The target was a restriction endonuclease from a bacterium of the Terrabacteria group, and the chain used may represent only one domain of the enzyme.

Target sequence: MGLFSKKKKDIHFEIVTGNDFEHIIAYYFQLTGAKKVEVSPPSNDGGKDVVFYEKKKKYIVECKKYTSQKIGRPKIQQFHSAIINENAAGGIFITTSYFTLAAIEYAQKHSIEIWDKDVLYTKLKKAKMNPRFHF

Its binding site was made up of helices, a short stretch of strand and the adjoining loops, and presented hydrophobic side chains among polar and charged ones. The starting binder was a 76-residue helical miniprotein.

Starting binder sequence: MSENMRRALRLARRNPRLAARQLRRYNNGEADADADADADADAGGGSESTFLSRLMTAYYNMPEDERRRFREALSQ

Predicted starting complex, target first:
């Protein structure tokens, strides 16, 4: 195979832990053009697992790798507080599961972006990322 | 059309009456945001609960012009 390939190679990932999930999400944002993408230290979850910048504005990301448990409103409220405490321009809550209706309504009311399993997998596939999740 | 619109349409085709009812509930200001729902939703509902969660997430991730078209498509 020369320097040219007619097809981009897909990237394969084995995602076992929540920390693996945080790193794959950080890589997604790096791949799609975000700046200064960082995974937060393994200290306690302060409601920000990934931080990135877009047009010099700070954004934080919370990642929850769940098998079946849905994300309820209390977790979105905690994340909302983290956005405020970080003085972030916005935040994205990402899960391998789904959100309760109450969580969705809260997020919409407060302009918090949410990615459930469906949204997440669509974005990863479009970015040519082929994660394999182990639960 | 967006992937969210495609997904919402596929979901709605599975259960058009439930999808239309949920959308009317939400657009008429009937709150789903009782604090009490969070604990019950975390315990997991049946397939209808997950169906509604997926539908409403897709709906809110659509551009506004697609949300309007989706509402019109579900109106009888």
């Amino acid at each position: 195979m020369g320097l040219f390939s007619k097809k981009k190679k897909d990237i394969h990932f084995e995602i076992v832990t929540g920390n693996d999930f945080e790193h794959i999400i950080a890589y997604y944002f790096q791949l799609t053009g975000a700046k200064k993408v960082e995974v937060s230290p393994p200290s306690n979850d302060g409601g920000k697992d990934v931080v990135f910048y877009e047009k010099k504005k700070k954004y934080i990301v919370e990642c929850k790798k769940y098998t079946s448990q849905k994300i309820g409103r209390p977790k979105i409220q905690q994340f909302h507080s983290a956005i405020i405490n970080e003085n972030a321009a916005g935040g994205i809550f990402i899960t391998t599961s789904y959100f309760t209706l109450a969580a969705i309504e809260y997020a919409q009311k407060h302009s918090i972006e949410i990615w459930d399993k469906d949204v997440l997998y669509t974005k990863l596939k479009k970015a040519k990322m082929n994660p394999r999740f182990h639960f | 059309m967006s992937e969210n619109m495609r997904r919402a349409l596929r979901l709605a085709r599975r259960n058009p009456r439930l999808a239309a009812r949920q959308l009317r509930r939400y657009n008429n200001g009937e709150a789903d945001a009782d604090a009490d729902a969070d604990a019950d939703a975390d315990a997991g509902g049946g397939s209808e609960s997950t169906f509604l969660s997926r539908l409403m997430t897709a709906y809110y991730n659509m551009p506004e012009d697609e949300r309007r078209r989706f509402r019109e498509a579900l109106s009888q």

All structures and binding outcomes described here were computed, not measured.

The binder's fourth helix supplied most of the initial interface. Its Thr50 and Arg54 lay against target Tyr98, Leu52 and Met56 against target Leu101, Thr57 against target Ile114 and Asp116, and Tyr60 against target Gln108, while Ser53 hydrogen-bonded to the backbone of target Phe99. From the first helix, Glu3 and Arg7 reached target Thr122. Each variant was compared with the reference, the best design up to that point, whose substitutions it inherited.

The variant Tyr26→Leu/Asn61→Tyr was a better predicted binder than the starting design. In the binder's second helix, Tyr26 had rested on target Glu105, whereas leucine made no persistent contact. In the fourth helix, Asn61 had hydrogen-bonded to the backbone of target Ile114. Tyrosine instead bonded to the backbone of target Gln108 and Ile112 and packed against Gln108 and Ile114. Elsewhere, binder Arg7 gained contact with target Val119, and binder Asp38 with target Gly72 and Thr100. A ring that covers nonpolar surface while its hydroxyl reaches the backbone plausibly suited this pocket, although neither substitution was tested alone. This variant became the reference.

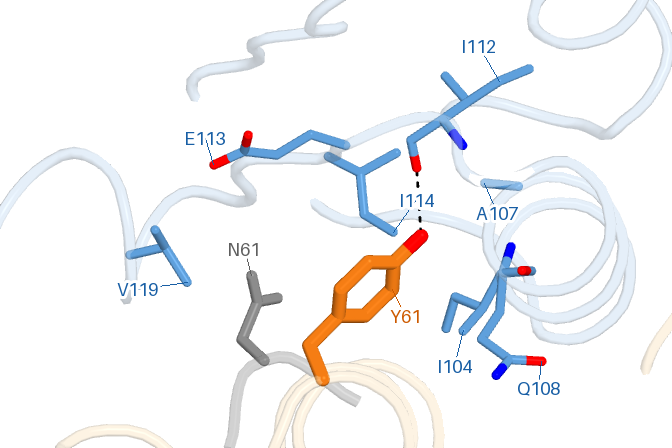
Asn61→Tyr near target Gln108, Ile112 and Ile114, with the old side chain in gray, the new one in orange and target residues in blue. The close-ups each come from a single predicted structure, whose polar contacts are dashed; the description keeps to bonds found in a majority of the models.

Leu52→Tyr/Thr57→Leu, both in the fourth helix, was computed to be unfavorable. Binder Leu52 had packed against target Leu101, which the tyrosine only grazed. Leu57 kept the threonine's contacts with target Ile114 and Asp116 and added Phe99 and Ile104, but binder Asp38 lost its hold on target Gly72, Arg73 and Thr100. The extra hydrophobic contact apparently did not make up for the losses, and the reference was retained.

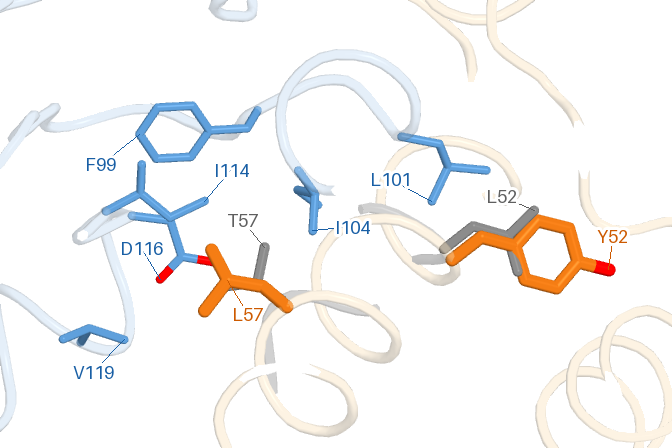
Thr57→Leu and Leu52→Tyr with target Phe99, Leu101, Ile104, Ile114 and Asp116.

Asp38→Gln/Glu48→Asp left predicted binding essentially unchanged. Asp38, in the binder's third helix, had lain along target Gly72, Arg73 and Pro74, hydrogen-bonding to the Arg73 backbone and to Thr100. Glutamine instead packed on target Leu101 and bonded to its backbone, while binder Ala41 and Gly44 lost their backbone hydrogen bonds to target Lys70. Neither acid at binder position 48 engaged the target consistently. One set of contacts seemed to have been traded for another of similar value, and the variant was not adopted.

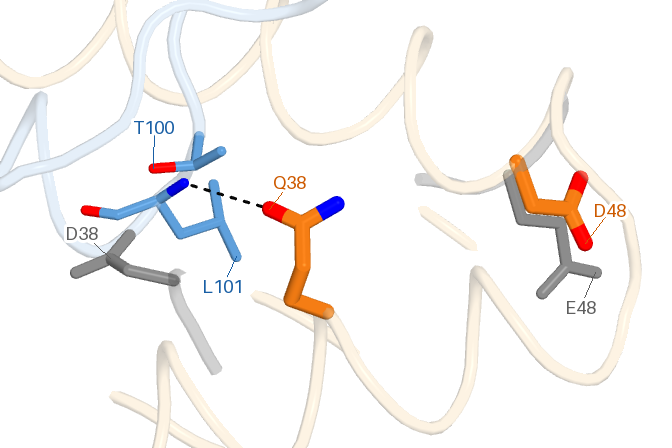
Asp38→Gln and Glu48→Asp with target Thr100 and Leu101, the old binder superimposed on the new pose.

Ala20→Ser/Asp38→Gln was predicted to be tolerated, without advantage. Position 20, in the binder's second helix, had no lasting target contact with either residue. Gln38 again lay against target Leu101, this time without the hydrogen bond, and the bonds from binder Ala41 and Gly44 to target Lys70 were again lost. The reference stood.

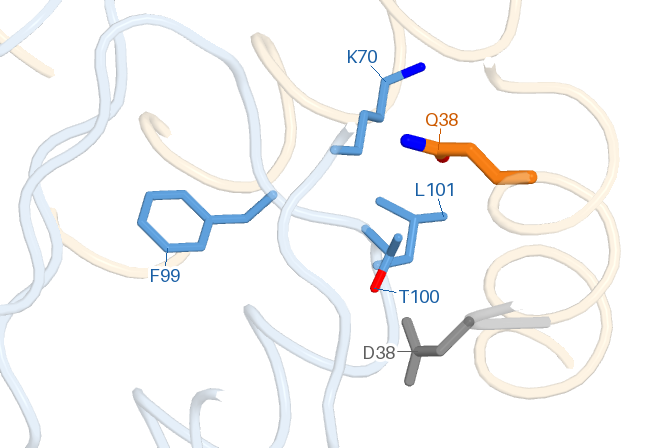
Asp38→Gln with target Lys70, Phe99, Thr100 and Leu101, the old binder superimposed on the new pose.

The combination Asn27→Met/Asp38→Gln/Glu48→Asp was, by the model, about as likely to bind as the reference. Binder positions 27 and 48 made no stable contact before or after. Here Gln38 made none either, and the same bonds to target Lys70 disappeared. That so much could be lost without penalty suggested that the third helix contributed little in this arrangement. The substitutions were not kept.

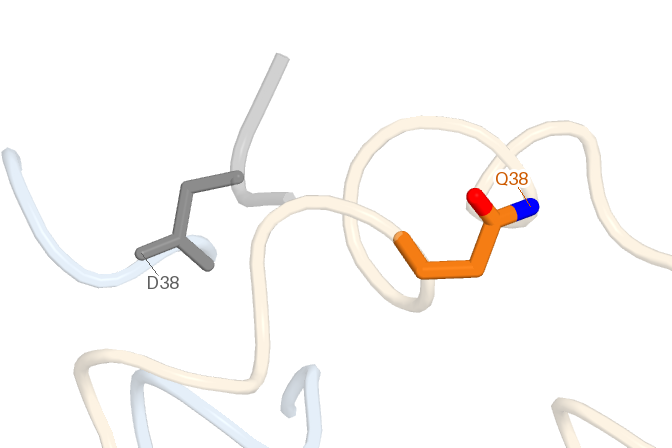
Asp38→Gln, with the old binder superimposed on the new pose and no target residue near enough to be drawn.

Asp40→Gln/Ala41→Ser/Gly44→Met, all in the third helix, was computed to be neutral. Binder Asp40 had brushed target Thr100, and binder Ala41 and Gly44 had bonded through their backbones to target Lys70. None of the replacements held a contact, so those bonds appeared dispensable. The reference remained in place.

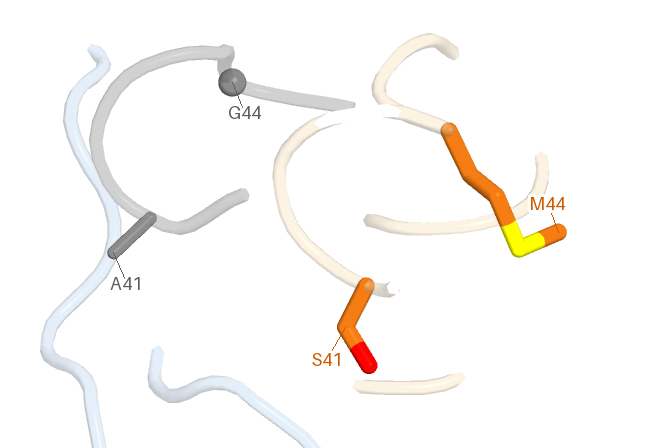
Ala41→Ser and Gly44→Met, with the old binder superimposed on the new pose and no target residue within drawing range.

Arg7→Gly/Arg54→Ala/Met56→Val was predicted to be severely damaging, and the binder could no longer be placed on the target with confidence. Binder Arg7 had packed on target Asp118 and Val119 and hydrogen-bonded to Thr122. Binder Arg54 had lain against target Tyr98 while forming a salt bridge with Asp118, and Met56 had covered target Leu101. Shorter residues presumably could not span these distances, and glycine also tends to destabilize helices, but the three effects could not be separated.

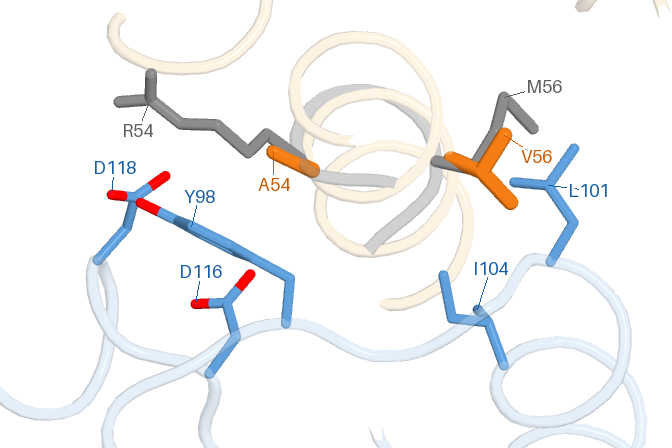
Arg54→Ala and Met56→Val with target Tyr98, Leu101, Ile104 and Asp118, the variant superimposed on the earlier design's pose.

Asp42→Phe/Arg54→Ser gave a much poorer predicted binder. In the third helix, Asp42 had hydrogen-bonded to target Gln69, which phenylalanine scarcely reached. Ser54 formed a hydrogen bond to target Asp118 but supplied neither the salt bridge nor the packing on Tyr98. Binder Arg7 gained a salt bridge with target Asp116 at the expense of Val119 and Thr122, and binder Thr57 lost contact with Asp116. A small neutral hydroxyl was probably an inadequate substitute for arginine, though the change at position 42 may have contributed.

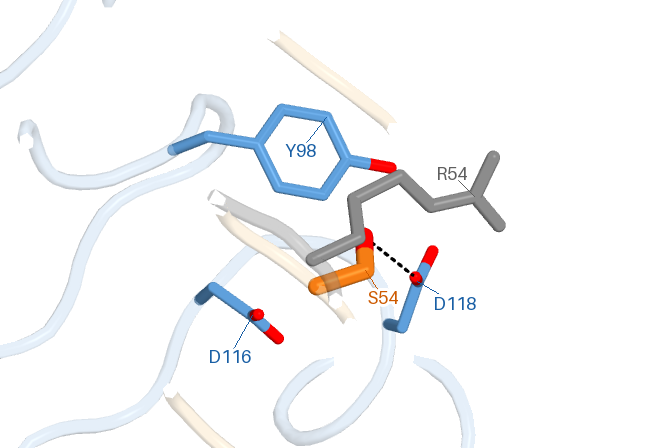
Arg54→Ser with target Tyr98, Asp116 and Asp118.

Asp32→Met/Asp36→Tyr/Thr50→Trp was predicted to weaken binding. In the third helix, Met32 made new contacts with target Ile104 and Glu105, while position 36 stayed unengaged. Thr50 had hydrogen-bonded to target Lys70 and touched Tyr98; tryptophan packed on both and on Ser68, but lacked the bond. Binder Ala33 gained contact with target Ala102, and binder Arg54 a hydrogen bond to Tyr98. However, binder Tyr61 lost its interactions with target Gln108, and binder Asp38 its contact with Gly72. Added bulk may have disturbed the seating of the fourth helix, and the variant was set aside.

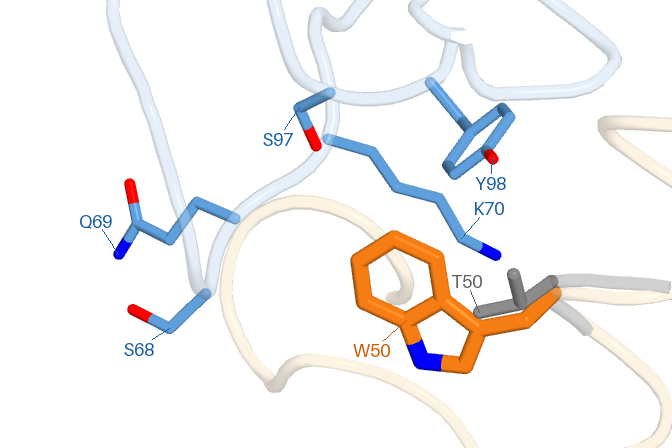
Thr50→Trp with target Ser68, Lys70 and Tyr98.

Ala20→Ser/Gln22→Lys/Asn27→Met, all in the second helix, was predicted to be advantageous. Binder positions 20 and 27 still made no regular contact, and Lys22, like the glutamine, only skimmed target Leu101. The differences lay in the third helix, where Ala35 came to rest on target Leu101 and Asp38 left target Gly72 and Arg73. The substituted residues' own contacts did not explain the gain, which may have come from repositioning of that helix. All three substitutions passed into the new reference.

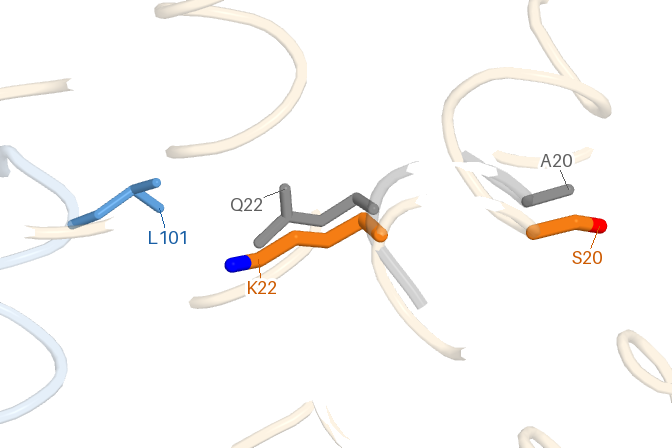
Gln22→Lys and Ala20→Ser with target Leu101.

Ala31→Phe/Arg54→Lys was far less likely to bind, by the model. Ala31, in the third helix, had marginally touched target Glu105, and phenylalanine found no stable partner. Lys54 preserved the positive charge and the packing on target Tyr98, but not the salt bridge to Asp118. Although binder Leu52 gained contact with target Leu101, binder Glu3 lost Thr122 and binder Ala35 lost Leu101 and Ala102. Charge alone seemed insufficient at position 54, perhaps because lysine lacks the reach and hydrogen-bonding geometry of arginine, although Phe31 could have shared responsibility.

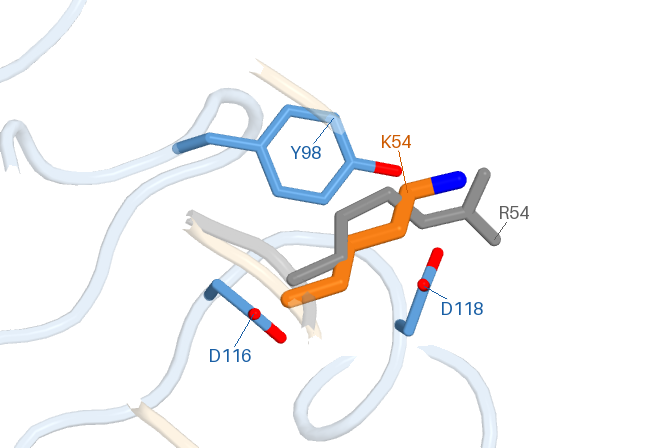
Arg54→Lys with target Tyr98, Asp116 and Asp118.

The single substitution Arg54→Trp was computed to be highly unfavorable, and no reliable pose emerged. An indole might in principle stack on target Tyr98, but it cannot form a salt bridge with Asp118. With nothing else changed, the loss could be assigned to binder position 54.

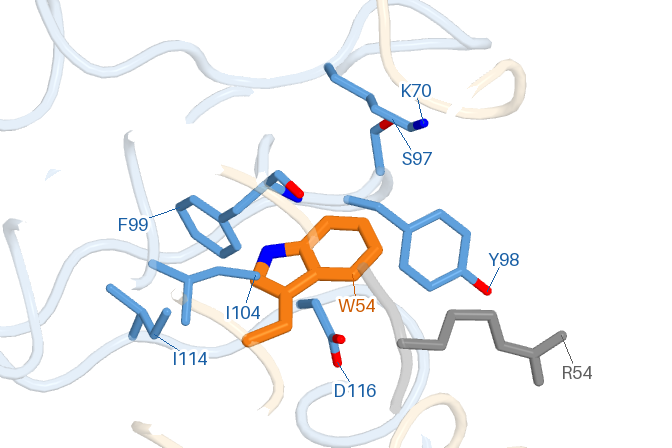
Arg54→Trp with target Tyr98, Phe99 and Asp116 among its neighbors, the variant superimposed on the earlier design's pose.

Arg54→Phe alone was predicted to weaken binding greatly, and likewise yielded no dependable pose. Phenylalanine offered a ring to target Tyr98 but nothing to the carboxylate of Asp118. The replacements so far implied that this position needed both the packing and the ion pair that arginine provided.

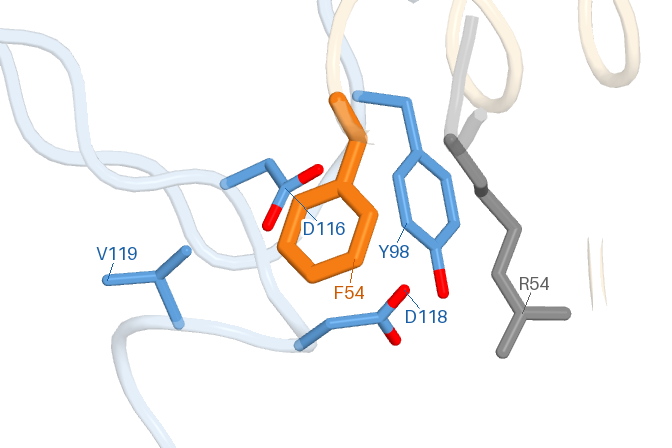
Arg54→Phe with target Tyr98, Asp116, Asp118 and Val119, the variant superimposed on the earlier design's pose.

Asp38→Gln on its own was predicted to strengthen binding. In the current reference, binder Asp38 already packed on target Leu101 and hydrogen-bonded to its backbone. Glutamine kept both interactions and added packing on target Thr100, while binder Asp42 gained a salt bridge to target Lys70. The longer, neutral side chain probably fitted better beside this partly hydrophobic surface. It had brought no gain in earlier combinations, when the third helix started from different contacts, so its value appeared to depend on context. This variant became the reference.

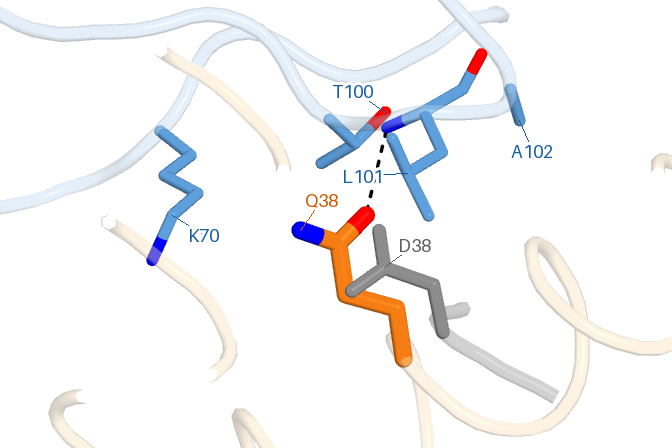
Asp38→Gln with target Lys70, Thr100, Leu101 and Ala102.

With Gln38→Asn/Arg54→Ala, the design was a far poorer predicted binder and had no trustworthy pose. Asparagine shortened the binder side chain that had reached target Thr100 and Leu101, and alanine removed the group that had linked target Tyr98 and Asp118. Loss of the arginine could plausibly account for the result, so little could be concluded about Asn38.

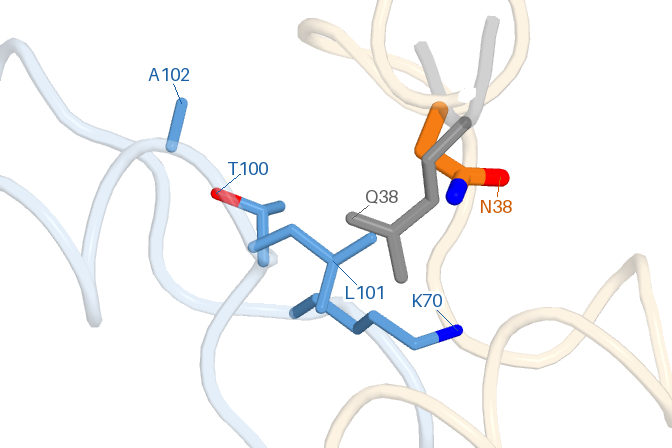
Gln38→Asn with target Lys70, Thr100, Leu101 and Ala102, the variant superimposed on the earlier design's pose.

Lys22→His/Leu52→Asp was predicted to be very damaging. Binder Lys22 had only a glancing contact with target Leu101, whereas binder Leu52 had packed against it, and neither replacement maintained contact. The binder shifted on the target, separating its Ala35 from target Ala102 and its Gln38 from target Thr100, though also parting the like charges of binder Asp32 and target Glu105. Exchanging a hydrophobic partner of Leu101 for a carboxylate was the likelier cause, in keeping with the earlier variant containing Tyr52, but neither change at position 52 was isolated.

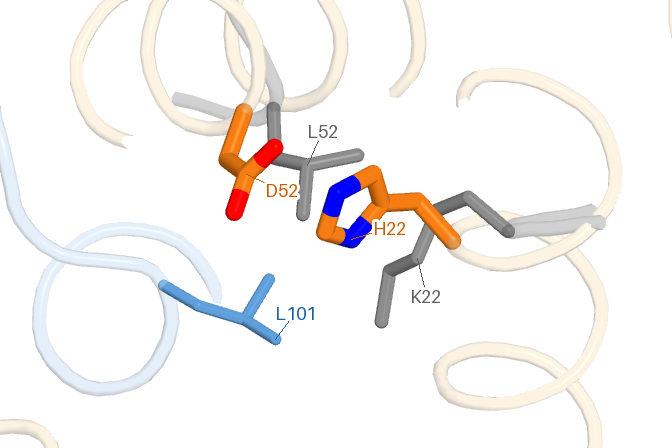
Leu52→Asp and Lys22→His with target Leu101.

Glu3→Lys/Ala35→Glu was computed to be strongly unfavorable. Binder Glu3 had packed on target Thr122 and Lys126 and formed a salt bridge with the latter; lysine placed a positive charge there instead. Binder Ala35 had fitted against target Leu101 and Ala102, while glutamate only brushed Thr100 and Leu101. Binder Asp36 acquired polar interactions with target Arg73 and Thr100, but binder Gln38 lost its contacts with Thr100 and Leu101. Charge repulsion and displacement of the third helix may both have contributed.

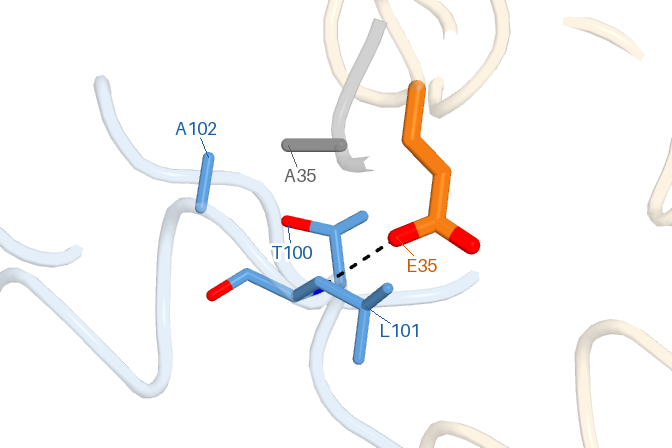
Ala35→Glu with target Thr100, Leu101 and Ala102, the old binder superimposed on the new pose.

The best design overall therefore carried Ala20→Ser/Gln22→Lys/Tyr26→Leu/Asn27→Met/Asp38→Gln/Asn61→Tyr. It was a far better predicted binder than the starting design, and its interface was modelled with confidence.

Final binder sequence: MSENMRRALRLARRNPRLASRKLRRLMNGEADADADAQADADAGGGSESTFLSRLMTAYYYMPEDERRRFREALSQ

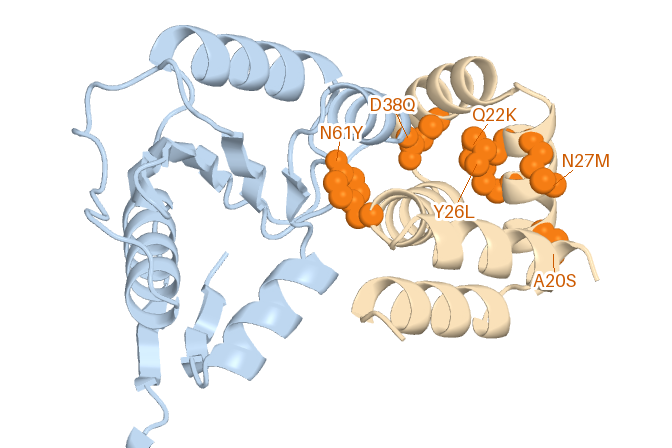
The final complex, with the target in pale blue, the binder in pale orange and side chains that differ from the start as orange spheres.

For this target, the predictions most clearly favored arginine at binder position 54, packed on target Tyr98 and paired with Asp118. Every variant that replaced it fared much worse. They also favored nonpolar cover for target Leu101, provided by binder Leu52, Met56 and the small Ala35, with Gln38 adding packing and a hydrogen bond to the target backbone. At the far end of the fourth helix, the preferred design used Tyr60 against target Ile104 and Gln108, and Tyr61 to combine packing on Gln108 and Ile114 with bonds to the target backbone. It kept small polar residues at binder positions 50, 53 and 57, Arg7 beside target Asp118 and Thr122, and acidic Glu3 and Asp42 opposite target Lys126 and Lys70.

On the less certain evidence of combined substitutions, the predictions argued against acidic residues at binder positions 35 and 52, a positive charge facing target Lys126, and added bulk at binder positions 50, 52 and 57, even where that bulk created new contacts.